The starting design is a 67-residue minibinder lying against a CarD family transcriptional regulator from Eubacteriales.

Target sequence: MFQKGDFVVYGTVGVCRVEDITTLDMEGVSRDKLYYMLHPWYKENSTVYTPVDNEKAVIRSVLDRETALNLIEEIPALECFETDNDKQREEEYKKALKSCQCREWVRLIKTSYLRAMDRIAQGKKTTMVDDKYFKKAEEELYDELSVSLGIPVDRVKEYIQDRIEGKLIK

Starting binder sequence: MKHYPVLTQDGKRYFVVAAELMRSKEFRQEAIDAARAEGIEIALVAIDEDGGMYVTRLKVEELLKLN

Predicted complex (target, then binder):
Amino acid sequence: MFQKGDFVVYGTVGVCRVEDITTLDMEGVSRDKLYYMLHPWYKENSTVYTPVDNEKAVIRSVLDRETALNLIEEIPALECFETDNDKQREEEYKKALKSCQCREWVRLIKTSYLRAMDRIAQGKKTTMVDDKYFKKAEEELYDELSVSLGIPVDRVKEYIQDRIEGKLIK
Amino acid sequence: MKHYPVLTQDGKRYFVVAAELMRSKEFRQEAIDAARAEGIEIALVAIDEDGGMYVTRLKVEELLKLN
């Protein structure tokens, strides 16, 4: 059970802070049902109310600093997805995002990035699927690592690159 | 007069309106008019794919830009 002030990753919304555990004061809603009141960390006008017993949602704590640092060191060794076609690849990307696992997000980022670079090298445009999922996964990963490491989100990419010394090749 | 559910958050009251319905210019204007008549704000609500209620608070001028 999470507490007020905790940072969590909630479904595909991403990093949120638990602002309260409360009932909803809204017409037609049971006054006995408890919700997490979540604020998406980098979105000021939005709030998510999810039942504390929501079985549909994946919700977990943001990685602690040590775990985040270990993940960064592991990035070069994480393998891309192996897929046969665009449909299968998009399904793997969706699965990775919904898993709420940083390792899977990294695999998505690496796969989509390397495909985009290969297409550019062939004189082609990048694909909408790769661009869409790359942007979402990168945003989710950097938002979380910003919190885990205590650094500004716009410095996360540089921080990762510095620690792995350019080993993020694939 | 249309009835809108009311959400109270941090001591402020909001008419709750489904974000999907606000795509209609006519529906959007009716909601704006009702909110102004009562002196309260509008909260757009969508159920996310995880079953949570995603709430976005918008000012009237931001809603008018959708017109």
């Amino acid at each position: 059970m999470f507490q007020k002030g905790d940072f969590v990753v909630y479904g595909t919304v991403g990093v949120c802070r638990v602002e309260d555990i409360t009932t909803l004061d809204m017409e037609g809603v049971s006054r006995d049902k408890l919700y997490y009141m979540l604020h998406p960390w980098y979105k000021e006008n939005s709030t998510v109310y999810t039942p504390v017993d929501n079985e549909k949602a994946v919700i977990r704590s943001v990685l602690d600093r040590e775990t985040a640092l270990n993940l960064i060191e592991e990035i070069p060794a994480l393998e891309c997805f192996e897929t046969d076609n665009d449909k299968q690849r998009e399904e793997e990307y969706k699965k990775a995002l919904k898993s709420c696992q940083c390792r899977e997000w990294v695999r998505l980022i690496k796969t989509s990035y390397l495909r985009a670079m290969d297409r550019i090298a062939q004189g082609k445009k990048t694909t909408m699927v790769d661009d869409k999922y790359f942007k979402k996964a990168e945003e989710e990963l950097y938002d979380e690592l910003s919190v885990s490491l205590g650094i500004p989100v716009d410095r996360v990419k540089e921080y990762i690159q510095d620690r792995i010394e350019g080993k993020l090749i694939k | 007069m249309k009835h809108y559910p009311v959400l109270t958050q941090d001591g402020k009251r909001y008419f709750v309106v489904a974000a999907e319905l606000m795509r209609s210019k006519e529906f959007r204007q009716e909601a704006i008019d009702a909110a102004r008549a009562e002196g309260i704000e509008i909260a757009l609500v969508a159920i996310d794919e995880d079953g949570g209620m995603y709430v976005t608070r918008l000012k009237v001028e931001e809603l008018l830009k959708l017109n």

Binder strand 4 pairs with the target backbone, M53 with target Y49, V55 with target T47 and R57 with target N45. In strand 1, binder V6 and T8 make backbone hydrogen bonds to the target loop at E27 and D25, while binder L7, V16 and M53 gather around target M26. All structures are computed, and every verdict on binding comes from a prediction rather than a measurement. Each candidate is compared with the incumbent, the best design so far, and every mutation is in the binder.

## Candidate 1: G52S

G52, in strand 4, only grazes target Y10, Y49, T50 and N54. With serine there, predicted binding is unchanged, and the starting design stays. S52 hydrogen-bonds to target Y10, T50 and N54, but binder D48 loses its bond to target Y10 and neighboring contacts shift, so gains and losses may cancel.

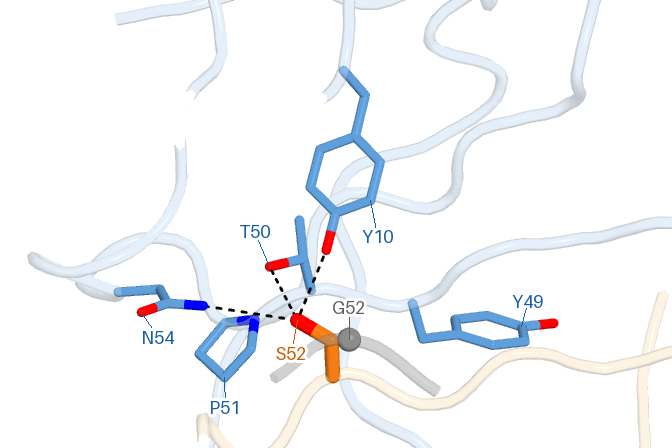
G52S near target Y10, Y49, T50 and N54, with the old side chain gray, the new one orange and target residues blue. Only one of the repeated predictions is pictured each time, with dashes for its possible hydrogen bonds; the description keeps to bonds found in a majority of the models.

## Candidate 2: Y4T

Loop residue Y4 makes only glancing contact with target E27. The threonine variant is less likely to bind, by the model, and is dropped. It cannot be placed reliably on the target, a result that so faint an original contact does not explain.

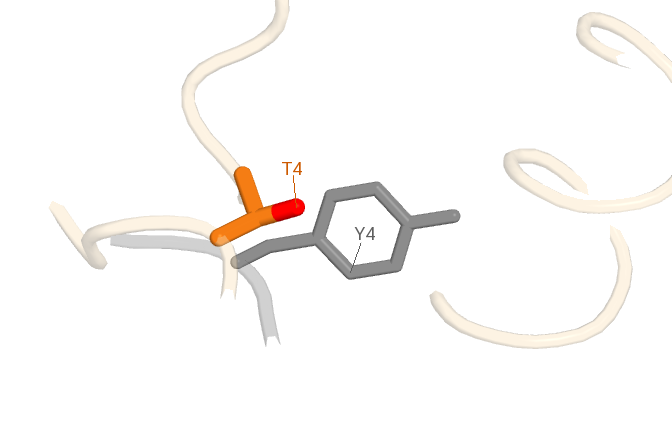
Y4T, with no target residue close enough to draw.

## Candidate 3: T8G

T8, in strand 1, rests against target D25 and pairs with its backbone. Glycine makes the modelled interaction much weaker and is discarded. No dependable pose emerges; glycine's flexibility probably loosens the strand that presents this backbone bond.

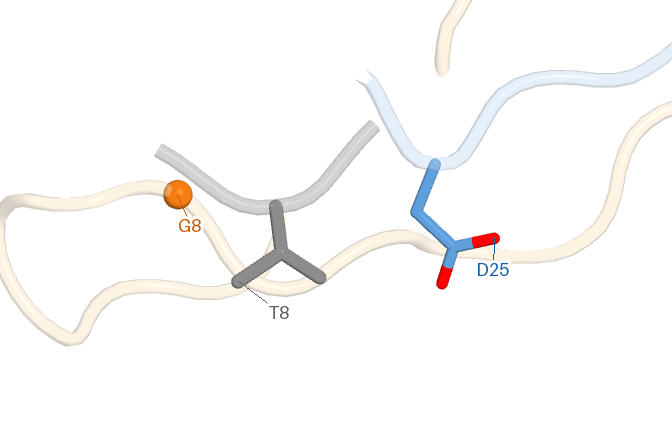
T8G beside target D25.

## Candidate 4: T8D

Aspartate now replaces the same threonine against target D25. Predicted binding is reduced, so T8 stays. D8 holds no consistent target contact, and binder M53 leaves target L24. Aspartate favors strands poorly and may also be repelled by the acidic target residue.

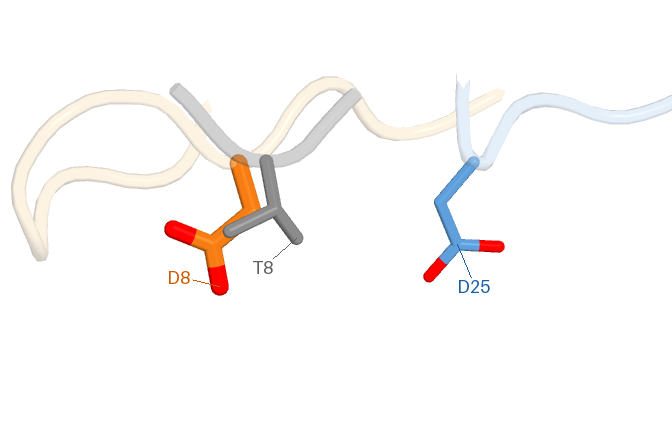
T8D beside target D25.

## Candidate 5: V55R

V55, in strand 4, pairs with the backbone of target T47 and leans on target Y49. By the model, the arginine variant is far less likely to bind, and it is set aside. Its placement is uncertain; a long, charged side chain probably fits badly in this close pairing.

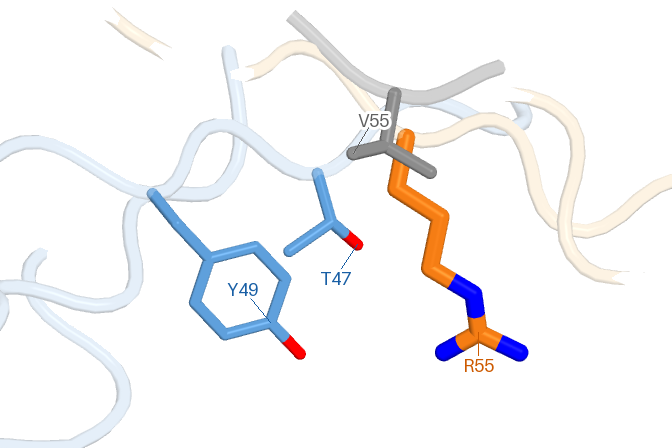
V55R near target T47 and Y49.

## Candidate 6: M53H

M53 lies against target L24, M26 and Y49, also pairing with the last through its backbone. Histidine sharply reduces predicted binding and is not kept. The model finds no convincing arrangement, plausibly because a rigid, polar ring cannot follow this hydrophobic surface as methionine does.

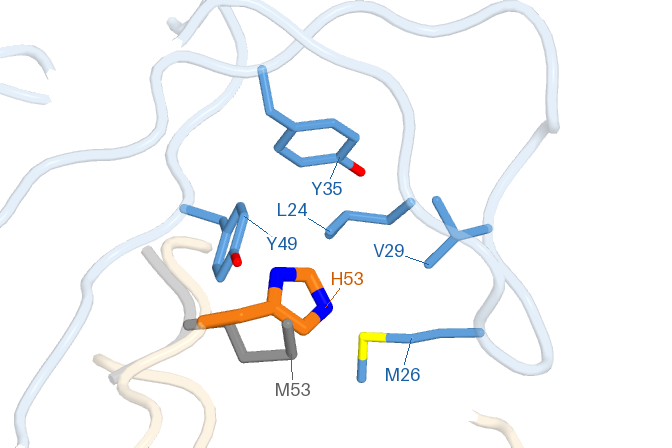
M53H among target L24, M26, V29, Y35 and Y49.

## Candidate 7: Q9F

Q9, in strand 1, touches target M37 and hydrogen-bonds to target T47. The modelled interaction gets weaker with phenylalanine, leaving the incumbent in place. The pose becomes unreliable, perhaps because the ring adds bulk and cannot supply a side-chain hydrogen bond.

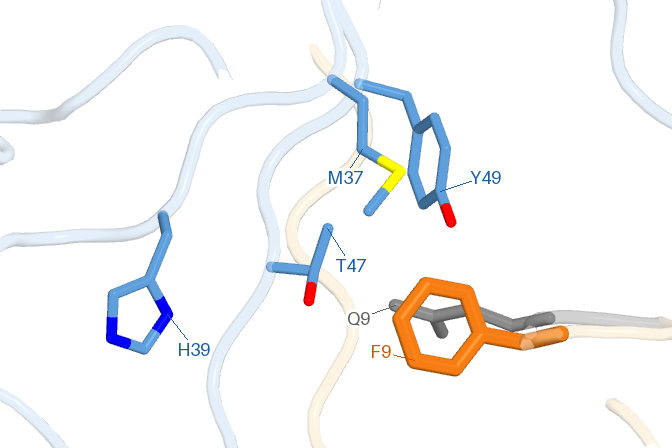
Q9F near target M37, H39, T47 and Y49.

## Candidate 8: E49F

E49, in strand 3, just brushes target T12 and K98. Predicted binding is reduced with phenylalanine, and glutamate stays. No trustworthy pose is available. Lost attraction to the target lysine is possible, but the contacts are too faint to establish a cause.

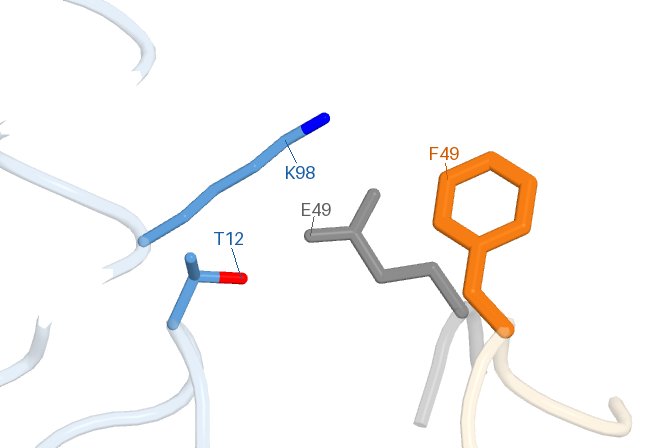
E49F near target T12 and K98.

## Candidate 9: D50V

Loop residue D50 touches target A57 and bonds through its backbone to target N54. Valine leaves predicted binding about level and is not adopted. V50 keeps both contacts and adds target K56, while binder Y54 loses its bond to target S46. The backbone may matter more here than the charge.

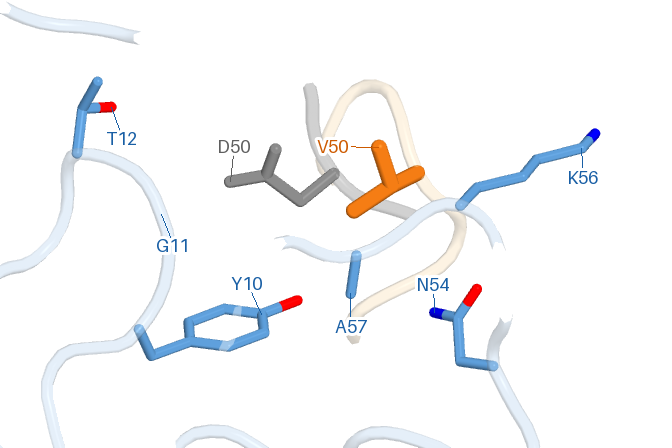
D50V near target N54, K56 and A57.

## Candidate 10: L7M

L7, in strand 1, sits against target M26. The methionine variant is about as likely to bind, by the model, so leucine remains. M7 also reaches target Y49, but binder M53 loses its packing there and binder Y54 its bond to target S46, suggesting an even trade.

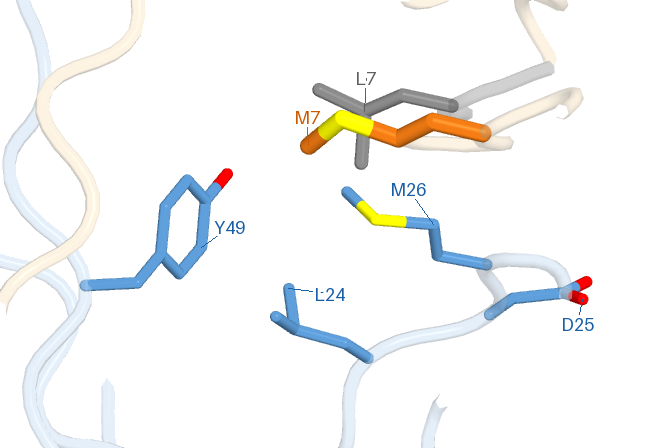
L7M near target L24, M26 and Y49.

## Candidate 11: T8A

Alanine takes the place of T8, the backbone partner of target D25. The modelled interaction weakens, and the mutation is dropped. A8 preserves the local contacts, yet binder M53 loses packing with target Y49, and binder Y54 leaves target S46. All the replacements tried here lack threonine's β-branch, which may steady the strand.

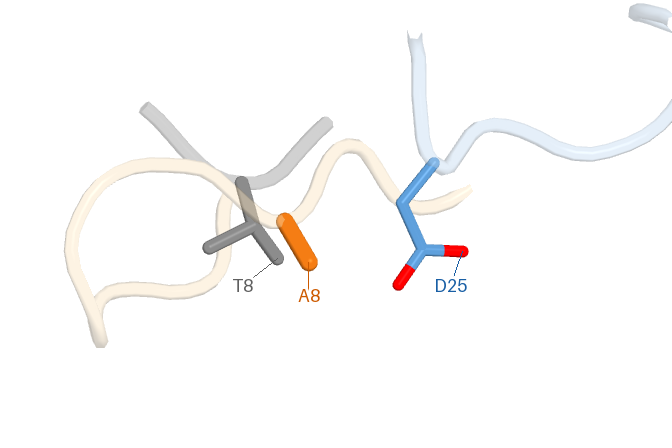
T8A beside target D25.

## Candidate 12: D48I

D48, in strand 3, hydrogen-bonds to target Y10. With isoleucine, predicted binding is greatly improved, and this candidate becomes the incumbent. I48 itself has no persistent target contact. Binder L7 gains target L24 and Y49, while binder M53 loses target L24. The benefit may be indirect: isoleucine suits a strand better, and removes a charge near hydrophobic target V13 and V48.

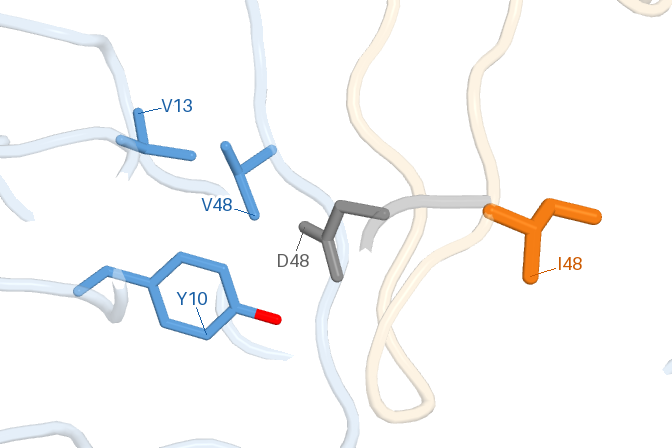
D48I near target Y10, V13 and V48.

## Candidate 13: M53L

In the new incumbent, M53 contacts target M26 and Y49. Leucine reduces predicted binding and is not carried forward. L53 keeps the backbone bond to target Y49 but loses the side-chain packing, although binder H3 gains a bond to target E27. As with histidine, methionine's reach and flexibility seem to be missed.

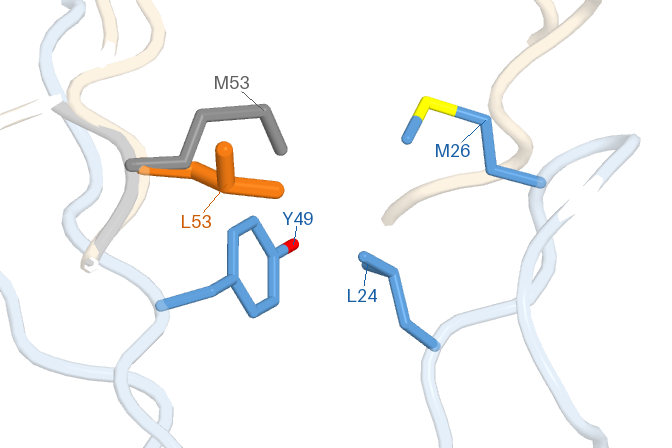
M53L near target L24, M26 and Y49.

## Candidate 14: Q9E

Q9 still touches target M37 but now hydrogen-bonds to target Y49. Glutamate makes no clear difference to the modelled interaction, so glutamine stays. E9 retains both contacts, and binder H3 bonds to target E27. Similar length and hydrogen-bonding ability probably let glutamate serve where phenylalanine does not.

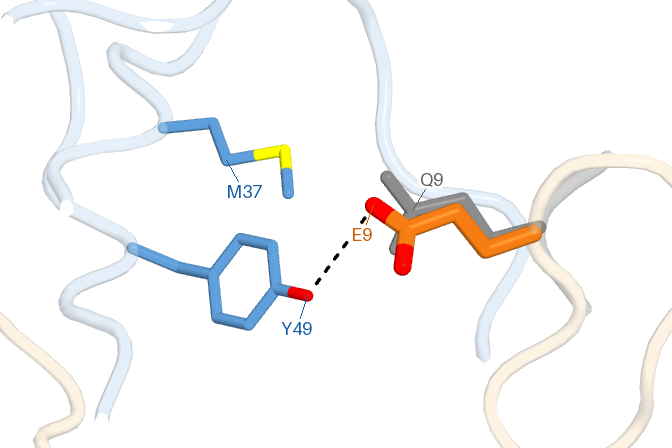
Q9E near target M37 and Y49.

## Candidate 15: V55I

V55 now lies against both target T47 and Y49, with its backbone pairing intact. The isoleucine variant is less likely to bind, by the model, and is discarded. I55 keeps the pairing but loses packing with target T47. Despite gains at target E27 and Y10, binder L7 and M53 lose packing with target Y49, and binder Q9 with target M37. Even one extra carbon may crowd this site.

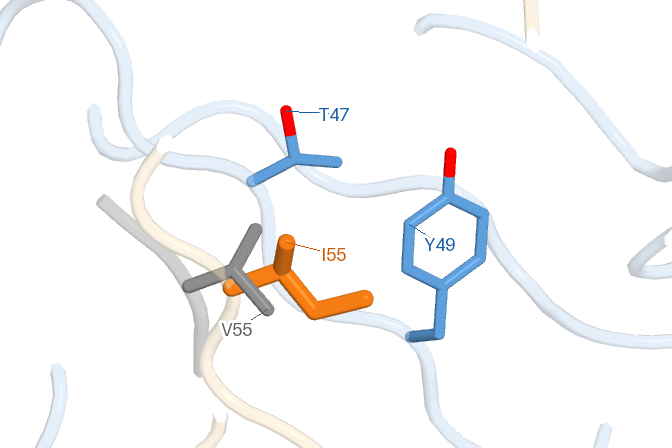
V55I near target T47 and Y49.

## Candidate 16: D50N

D50 meets target K56 and A57 and keeps its backbone bond to target N54. Predicted binding is unchanged with asparagine, as is the incumbent. N50 reproduces these contacts, and the bond between binder H3 and target E27 appears again. As with valine, the negative charge looks dispensable.

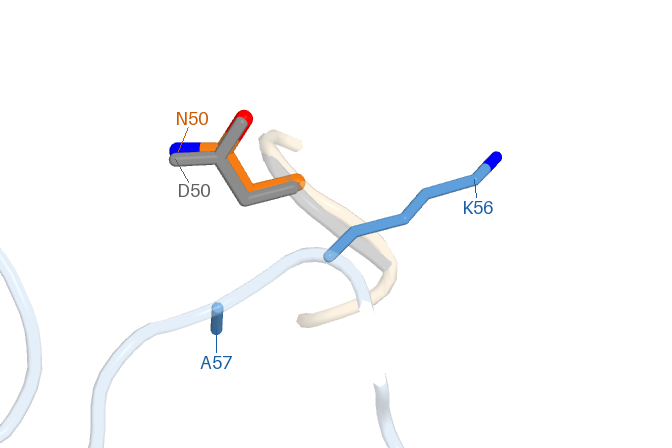
D50N near target K56 and A57.

## Candidate 17: R57E

R57, in strand 4, now engages only the backbone of target N45. Reversing its charge leaves the modelled interaction about as strong, and arginine is retained. E57 makes the same backbone bond, which likely explains the tolerance; binder H3 again bonds to target E27.

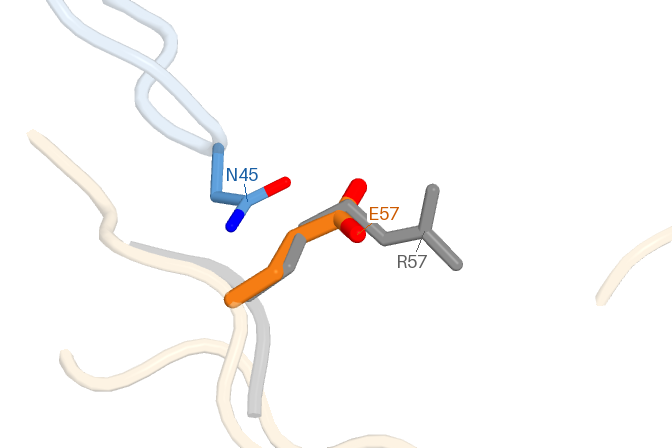
R57E beside target N45.

## Candidate 18: V55T

Threonine replaces V55 against target T47 and Y49. Predicted binding is improved, and this candidate becomes the incumbent. T55 keeps the strand pairing and the contact with target Y49, adding a side-chain hydrogen bond to the backbone of target T47, although binder Q9 leaves target M37. Unlike arginine or isoleucine, threonine matches valine's size, so its hydroxyl probably adds a bond without crowding.

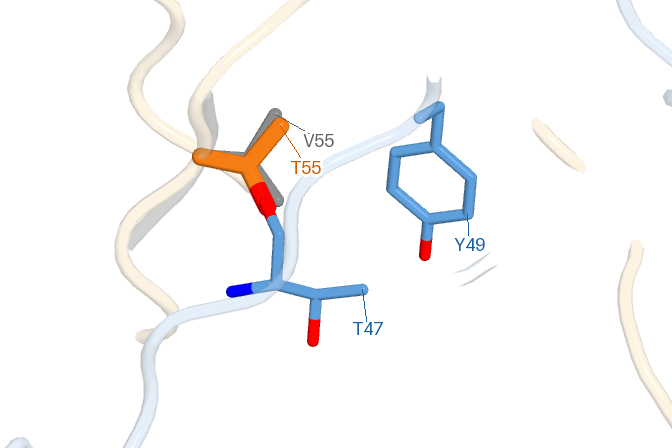
V55T near target T47 and Y49.

## The resulting design

The best design carries D48I and V55T. Its predicted binding is greatly improved over the start, and the model is confident in the interface.

Final binder sequence: MKHYPVLTQDGKRYFVVAAELMRSKEFRQEAIDAARAEGIEIALVAIIEDGGMYTTRLKVEELLKLN

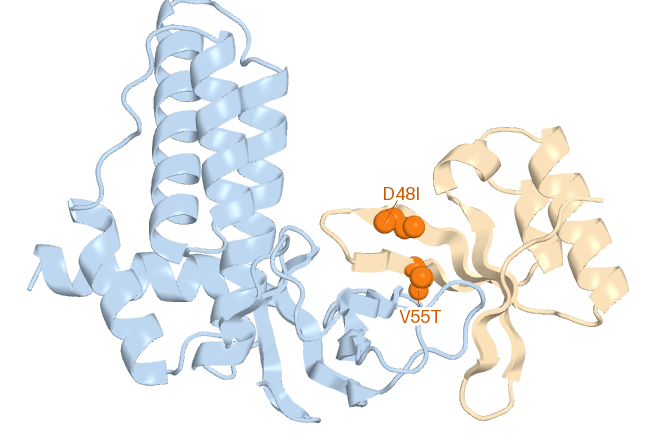
The whole final complex, with the target pale blue, the binder pale orange and the D48I and V55T side chains as orange spheres.

## What the target wants

The predictions favor a binder strand paired with target N45, T47 and Y49, and another meeting the target loop at D25. Binder position 55 is best served by compact threonine, position 53 by flexible methionine against target M26 and Y49, and position 8 by threonine. Position 48 prefers isoleucine to aspartate, even at the cost of a hydrogen bond.

Binder position 7 accepts leucine or methionine against target M26, and position 9 accepts glutamine or glutamate for bonding to target Y49. Binder Y54, never varied, covers target V13, S46 and V48. Binder positions 50 and 57 bond through their backbones and tolerate the charge changes tried.

In the binder, the predictions argue against larger side chains at 55, histidine or leucine at 53, glycine, alanine or aspartate at 8, phenylalanine at 9 or 49, and threonine at 4. Extra hydrogen bonds alone, as with G52S, need not improve predicted binding.